Client: What is the starting design, and how does it sit on the target?

Consultant: It is a 71-residue minibinder against a WYL domain-containing protein from Oscillospiraceae, and it has no reliably predicted placement. Every structure and binding outcome here comes from computation rather than measurement.

Client: These are the sequences.

Target: MKKYLLKVRYALSGLRVYEVETDNIYRIIGKIICTSMEHIVRIDFSQFTLERLQYWIDEGFKINKYKEPVLSEDESEDVE

Starting binder: RRRRRLEDRRRFELDDGSYVRVERDPDDPSRYHVIVYDSGGRPVFAETTRKKDLADVIARLLQELDEYERQ

The two are predicted to dock like this:
């Protein structure tokens, strides 16, 4: 498990910063891309540090915690 | 012929200028084409998948892109 700061720039809502703990950050990125209702312009991530967290708080961003469901599957719509 | 879609055509940039395109197959709405471009704008990976697997495919191809760019 590693901890990341994940920055997602949405087309209308702007930049949103997430605190993410995962063994695969690319899986989180894939889920965000696939489930977002708003177009995503850009995605960045970096290793979590308190300095980086403080930087974004000082810039006025709310830090969202993202928790990946473990081995769970979404409720699917009607299949077939 | 065009229908509602969240991921009919999407492009997402990464910090280094590489990007991913996700395009729904116009002839098979259950399929999506994922194409990954490197920071130089060259297509380096491509895979067709179903919606239920789309997030996993994007994740794997992004991981492969990271490894590719590390050389």
């Amino acid at each position: 498990m590693k901890k990341y700061l994940l920055k997602v720039r949405y087309a209308l809502s702007g930049l949103r910063v997430y605190e993410v703990e995962t063994d695969n950050i690319y899986r989180i990125i894939g889920k965000i891309i696939c489930t977002s209702m708003e177009h995503i312009v850009r995605i960045d991530f970096s290793q979590f540090t308190l300095e980086r967290l403080q930087y974004w708080i000082d810039e006025g961003f709310k830090i969202n915690k993202y928790k990946e469901p473990v081995l769970s599957e979404d409720e699917s719509e009607d299949v077939e | 012929r065009r229908r509602r879609r969240l991921e009919d055509r999407r492009r997402f940039e990464l910090d280094d200028g590489s990007y991913v395109r996700v395009e729904r197959d116009p002839d098979d709405p259950s399929r999506y084409h994922v194409i990954v471009y490197d920071s130089g704008g060259r297509p380096v990976f491509a895979e067709t998948t179903r919606k239920k697997d789309l997030a996993d495919v994007i994740a794997r191809l992004l991981q492969e892109l990271d490894e590719y760019e590390r050389q």

What happens with K51F and Q63M together?

Consultant: The pair is predicted to strengthen binding greatly, and the binder now takes a defined position. Both edits are in its helix: F51 grazes target C34, and M63 rests against target Y26. Hydrophobic side chains plausibly suit these spots better than polar ones, though neither edit can be credited alone. This candidate becomes the reference, the best design so far and the base for further edits.

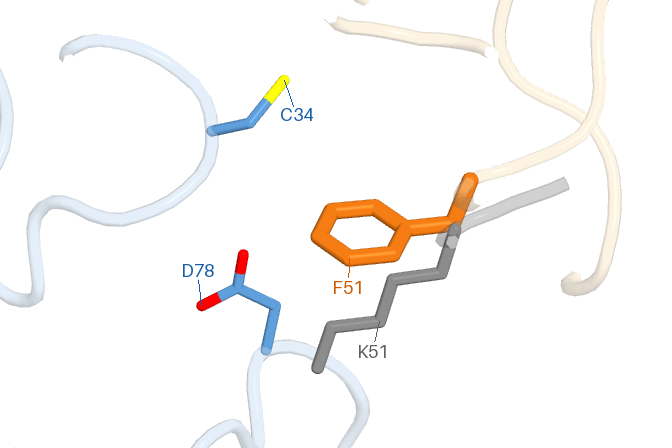
K51F near target C34 and D78, with the old side chain gray, the new one orange and target residues blue. Dashes in these pictures mark polar contacts in a single prediction; a bond that most other predictions lack is treated as absent in the text.

Client: What about A55M in the binder's helix?

Consultant: It is expected to hurt badly. A55 nestles against G30, K31 and C34 of the target's helix, whereas with methionine the binder has no dependable placement. The helices probably approach too closely for a long side chain. Alanine stays.

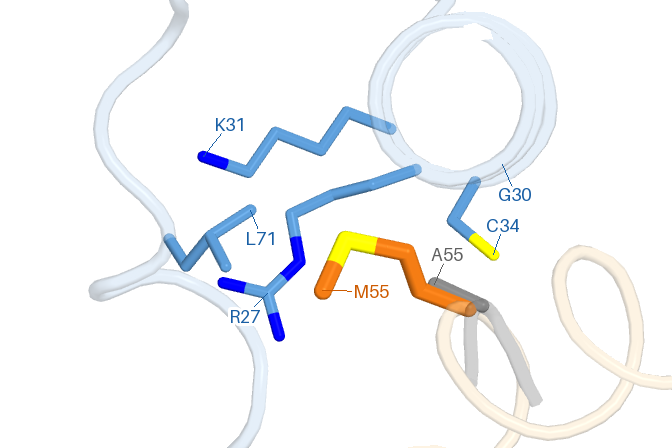
A55M with target R27, G30, K31, C34 and L71.

Client: And L14F, in the binder's first strand?

Consultant: Binding is predicted to weaken sharply. L14 only skims target R42, I43 and D44. The new ring presses on I43, but binder F12 loses its packing there, and binder L62 loses target I29. The ring may crowd out its neighbours, so the edit is dropped.

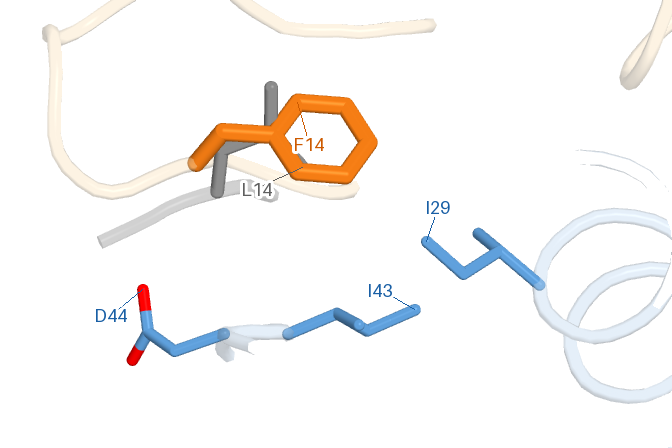
L14F with target I29, I43 and D44.

Client: Suppose E13A is combined with L14Y?

Consultant: That is expected to hurt. Binder E13 forms backbone hydrogen bonds with target V41 and I43, as paired strands do, while A13 merely brushes that strand. Y14 reaches target F45, the binder shifts, and its R10 and D15 stop packing on target H39 and D44. Disturbed strand pairing is a plausible cost, though either edit could cause it. The reference stands.

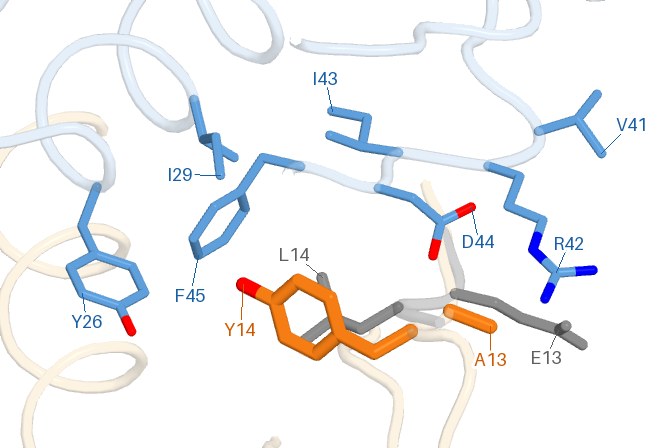
E13A and L14Y with target Y26, I29 and V41 through F45.

Client: How does R11L fare on that strand?

Consultant: It is predicted to weaken binding. Arginine and leucine alike only graze target H39, I40 and V41, so the added hydrophobicity finds no new partner. Binder R10 also loses its packing on H39, which may account for the decline. R11 is retained.

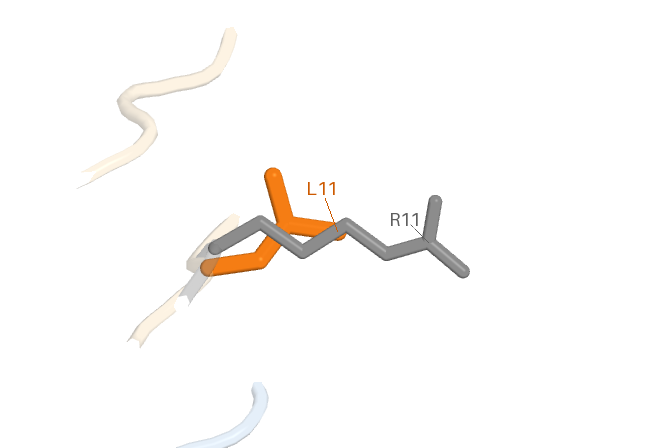
R11L, with no target residue close enough to be drawn.

Client: What does Y32A do in the binder's third strand?

Consultant: A large loss of binding is predicted. Y32 has no consistent contact with the target, yet with alanine the binder cannot be placed reliably. Interface contacts don't explain this; the ring may support the binder's own fold. Tyrosine stays.

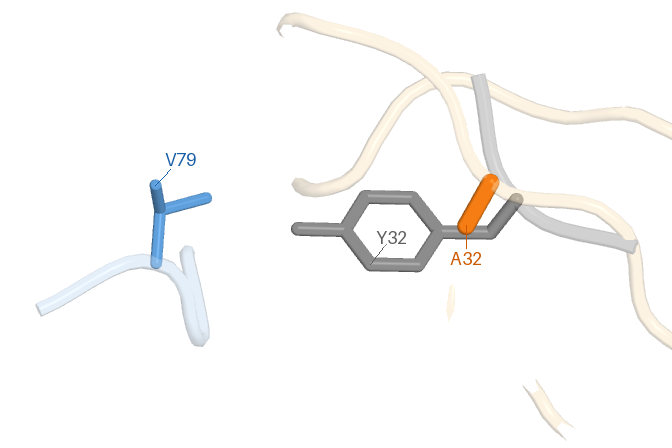
Y32A with target V79.

Client: Back in the helix, what about L54I?

Consultant: It is expected to hurt severely. Binder L54 lies against target C34, and isoleucine leaves the complex without a settled arrangement. Isoleucine branches nearer the backbone, which may spoil the local fit or suit the helix less well. The reference keeps leucine.

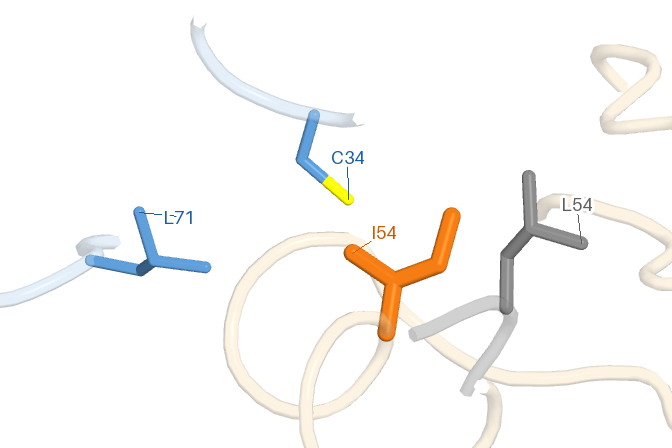
L54I with target C34 and L71.

Client: And A55N?

Consultant: The prediction is for much weaker binding. Alanine's fit against target G30, K31 and C34 gives way to an uncertain placement. Since polar asparagine and hydrophobic methionine both have this effect, size is the likely problem. A55 remains.

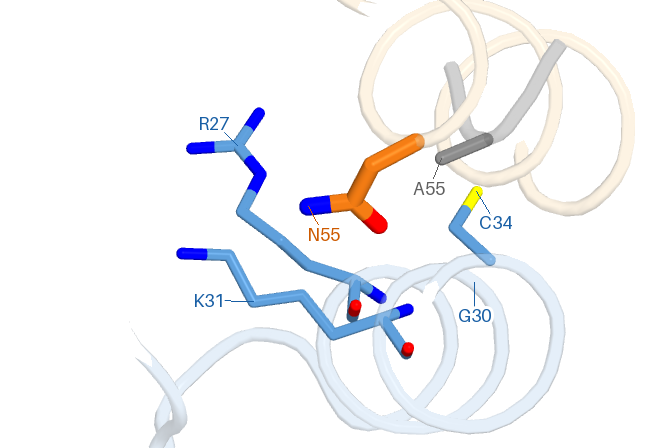
A55N with target R27, G30, K31 and C34.

Client: What comes of M63F?

Consultant: Predicted binding is essentially unchanged. Both side chains lean on target Y26, although the binder shifts with phenylalanine. This position seems to accept either a flexible hydrophobic chain or a ring. The reference keeps M63.

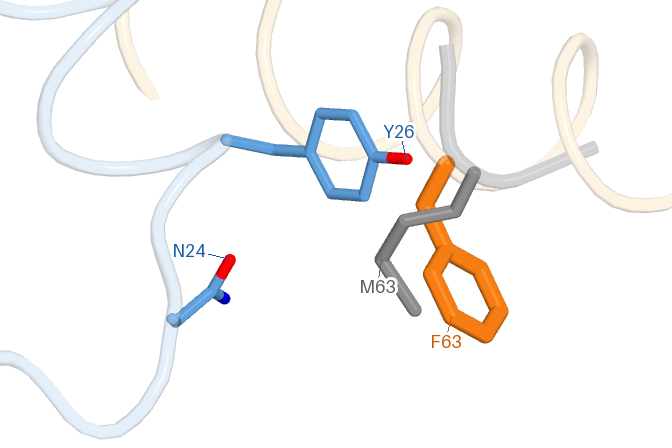
M63F with target N24 and Y26.

Client: One helical turn earlier, what about A59M?

Consultant: It is predicted to strengthen binding substantially. Binder A59 touches only target Y26, while methionine spreads across N24, Y26 and R27. Unlike position 55, this site appears to have room that a long, flexible side chain can fill. This candidate is the new reference.

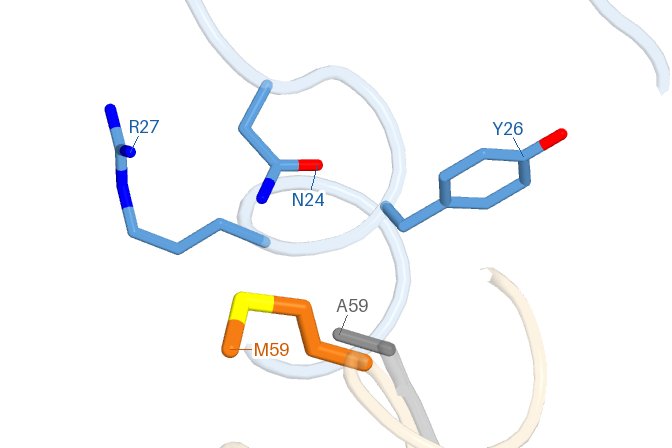
A59M with target N24, Y26 and R27.

Client: How about V22I, in the binder's second strand?

Consultant: It is expected to help. Valine makes no lasting target contact, while isoleucine just reaches target I33. The extra carbon may fill a gap at the hydrophobic interface or firm up the binder's core. The edit joins the reference.

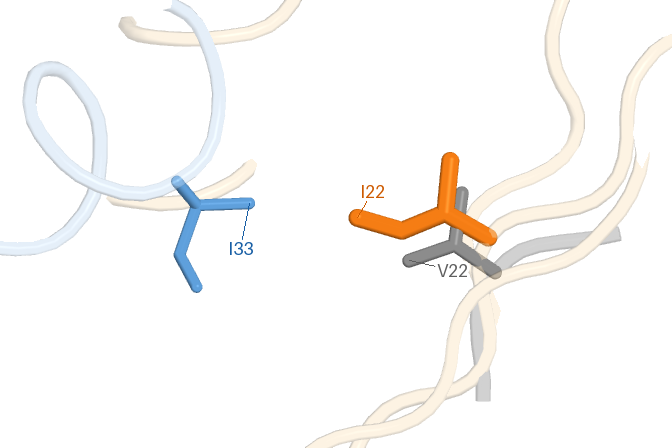
V22I with target I33.

Client: What follows from D15G, in the loop after the first strand?

Consultant: Little change in binding is predicted. Binder D15 has backbone hydrogen bonds involving target R42 and D44 and a salt bridge to R42, but it also packs against the like-charged D44. Glycine keeps a backbone bond to R42 and adds one with target I43. Giving up both attraction and repulsion may roughly balance out. D15 stays.

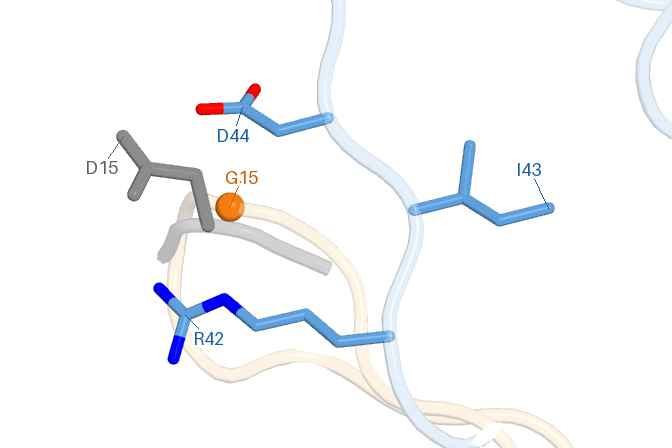
D15G with target R42, I43 and D44.

Client: And E13D?

Consultant: It is expected neither to help nor to hurt. The shorter acid preserves the backbone bonds with target V41 and I43, although binder D15 loses its backbone bond to target R42. Main-chain pairing seems to matter more here than side-chain length. The reference keeps E13.

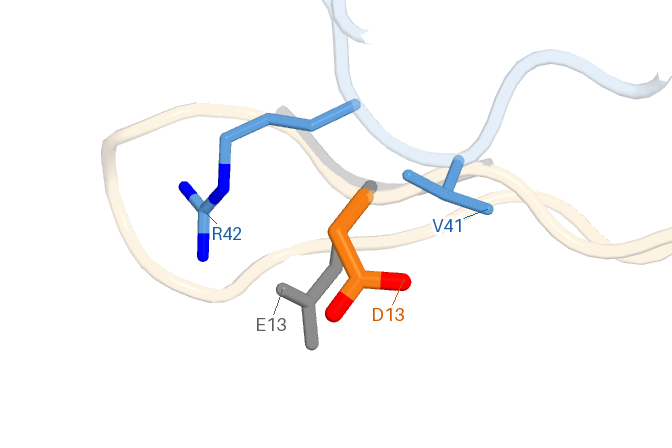
E13D with target V41 and R42.

Client: What does L14F do now that M59 and I22 are present?

Consultant: Again it is predicted to weaken binding greatly. Leucine's light touch on the target strand becomes packing on I43, and binder D15 loses its backbone bond to target R42. E13D loses that bond harmlessly, so a poorly fitting ring is the likelier cause. L14 stays.

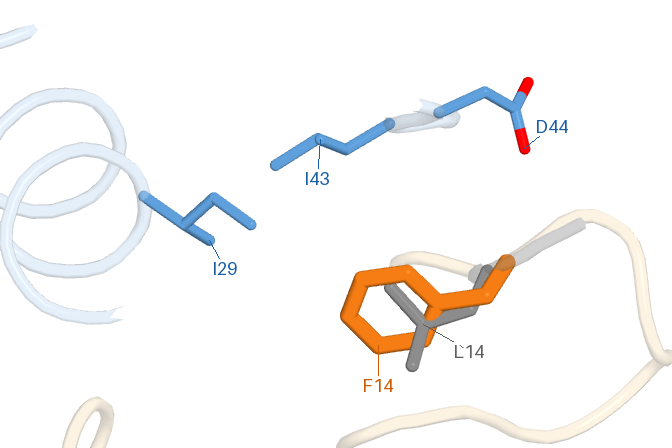
L14F in the updated reference, with target I29, I43 and D44.

Client: What about F12Y with L14I?

Consultant: Together they are expected to hurt considerably. Binder F12 packs on target I33 and V41; tyrosine keeps I33 but trades V41 for I40. I14 skims the same residues as leucine, and binder A55 comes away from target G30. A hydroxyl in a hydrophobic patch or the altered branching could be responsible. Neither edit is kept.

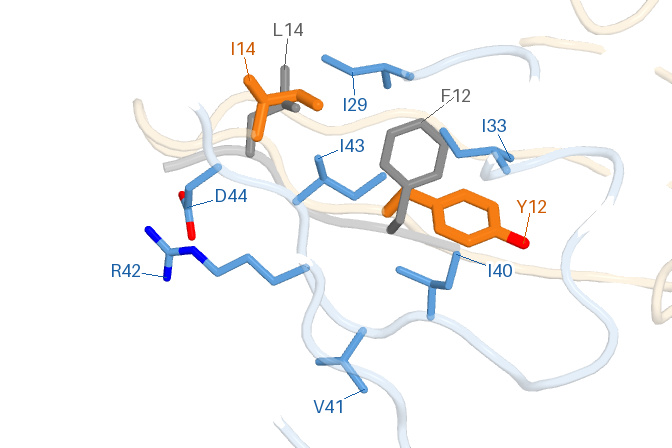
F12Y and L14I with target I29, I33 and I40 through D44.

Client: And F12I with D15Y?

Consultant: Weaker binding is predicted. Binder I12 holds target I33 but exchanges V41 for I43. Y15 still rests on target D44, without aspartate's salt bridge or backbone bonds. Glycine's result suggests the salt bridge is dispensable, so the lost bonds or the missing ring at 12 may matter more. The reference is unchanged.

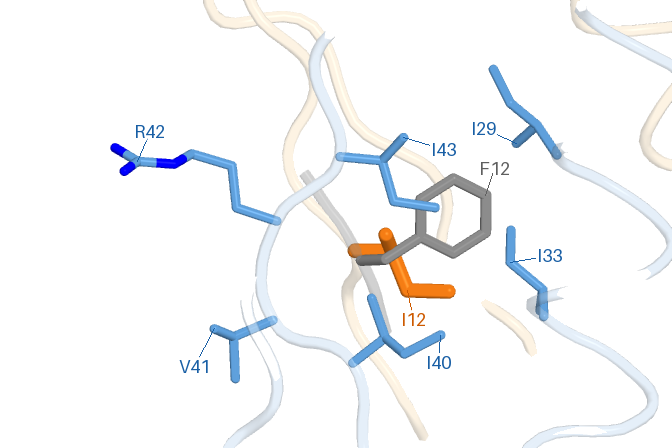
F12I with target I29, I33 and I40 through I43.

Client: How do R5E and L62F fare together?

Consultant: They are predicted to weaken binding markedly. R5, in a binder loop, grazes target V79, while glutamate has no regular contact. F62 meets target Y26 and I29 just as leucine does, but binder F12 moves from target V41 to I40, and binder F51 loses its packing on target C34. The ring may displace its neighbours, or the charge reversal may be unwelcome beside the target's acidic tail. Both edits are set aside.

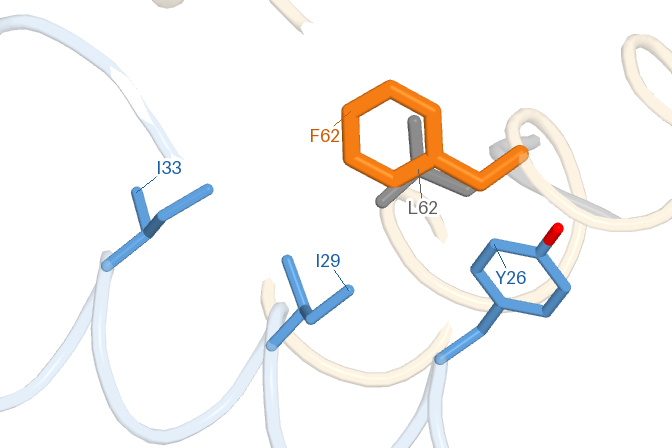
L62F with target Y26, I29 and I33.

Client: What about I58T with D66W, both in the helix?

Consultant: This candidate is expected to hurt a great deal. Binder I58 covers target G30 and I33, and binder D66 touches target Y26; after the edits, no placement is trustworthy. Threonine offers less hydrophobic surface and tryptophan adds considerable bulk, so either could be the cause. The reference stands.

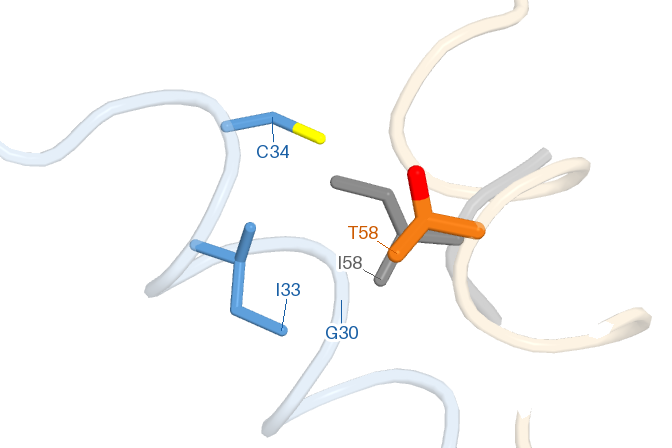
I58T with target G30, I33 and C34.

Client: Which design comes out best overall?

Consultant: The one carrying V22I, K51F, A59M and Q63M. It is predicted to bind far more strongly than the start, with a confidently modelled interface.

Final binder: RRRRRLEDRRRFELDDGSYVRIERDPDDPSRYHVIVYDSGGRPVFAETTRFKDLADVIMRLLMELDEYERQ

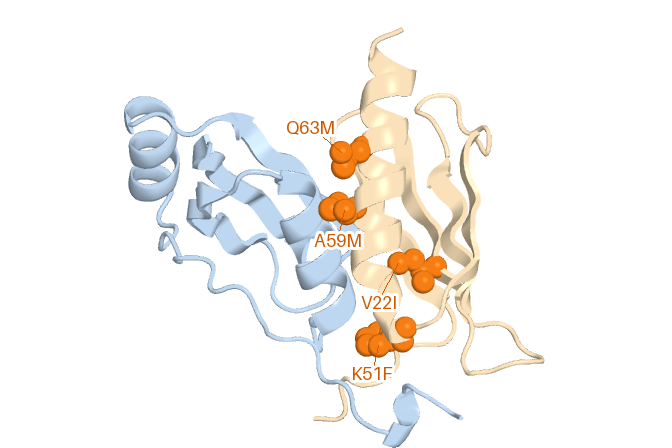
The whole final complex, with the target pale blue, the binder pale orange and side chains that differ from the start as orange spheres.

Client: So what does this target want from a binder?

Consultant: The predictions favor a helix laid along the target's helix, plus a strand paired with its strand. On the binder's helix, F51 and L54 cover target C34, a small A55 fits against G30, and I58 meets G30 and I33. Long, flexible M59 spans target N24, Y26 and R27, while L62, D66 and methionine or phenylalanine at 63 gather around Y26.

On the binder's strand, they favor F12 against target I33 and V41, backbone pairing at 13, leucine at 14, and arginines at 10 and 11 near target H39. Position 15 accepts aspartate or glycine, and the supporting strands do best with I22 and Y32.

They disfavor enlarging A55, putting a ring at 14, changing L54 to isoleucine and trimming Y32. Evidence against changing 12, 58, 62 and 66 comes only from paired edits. Added bulk appears useful where it fills free space without displacing existing contacts.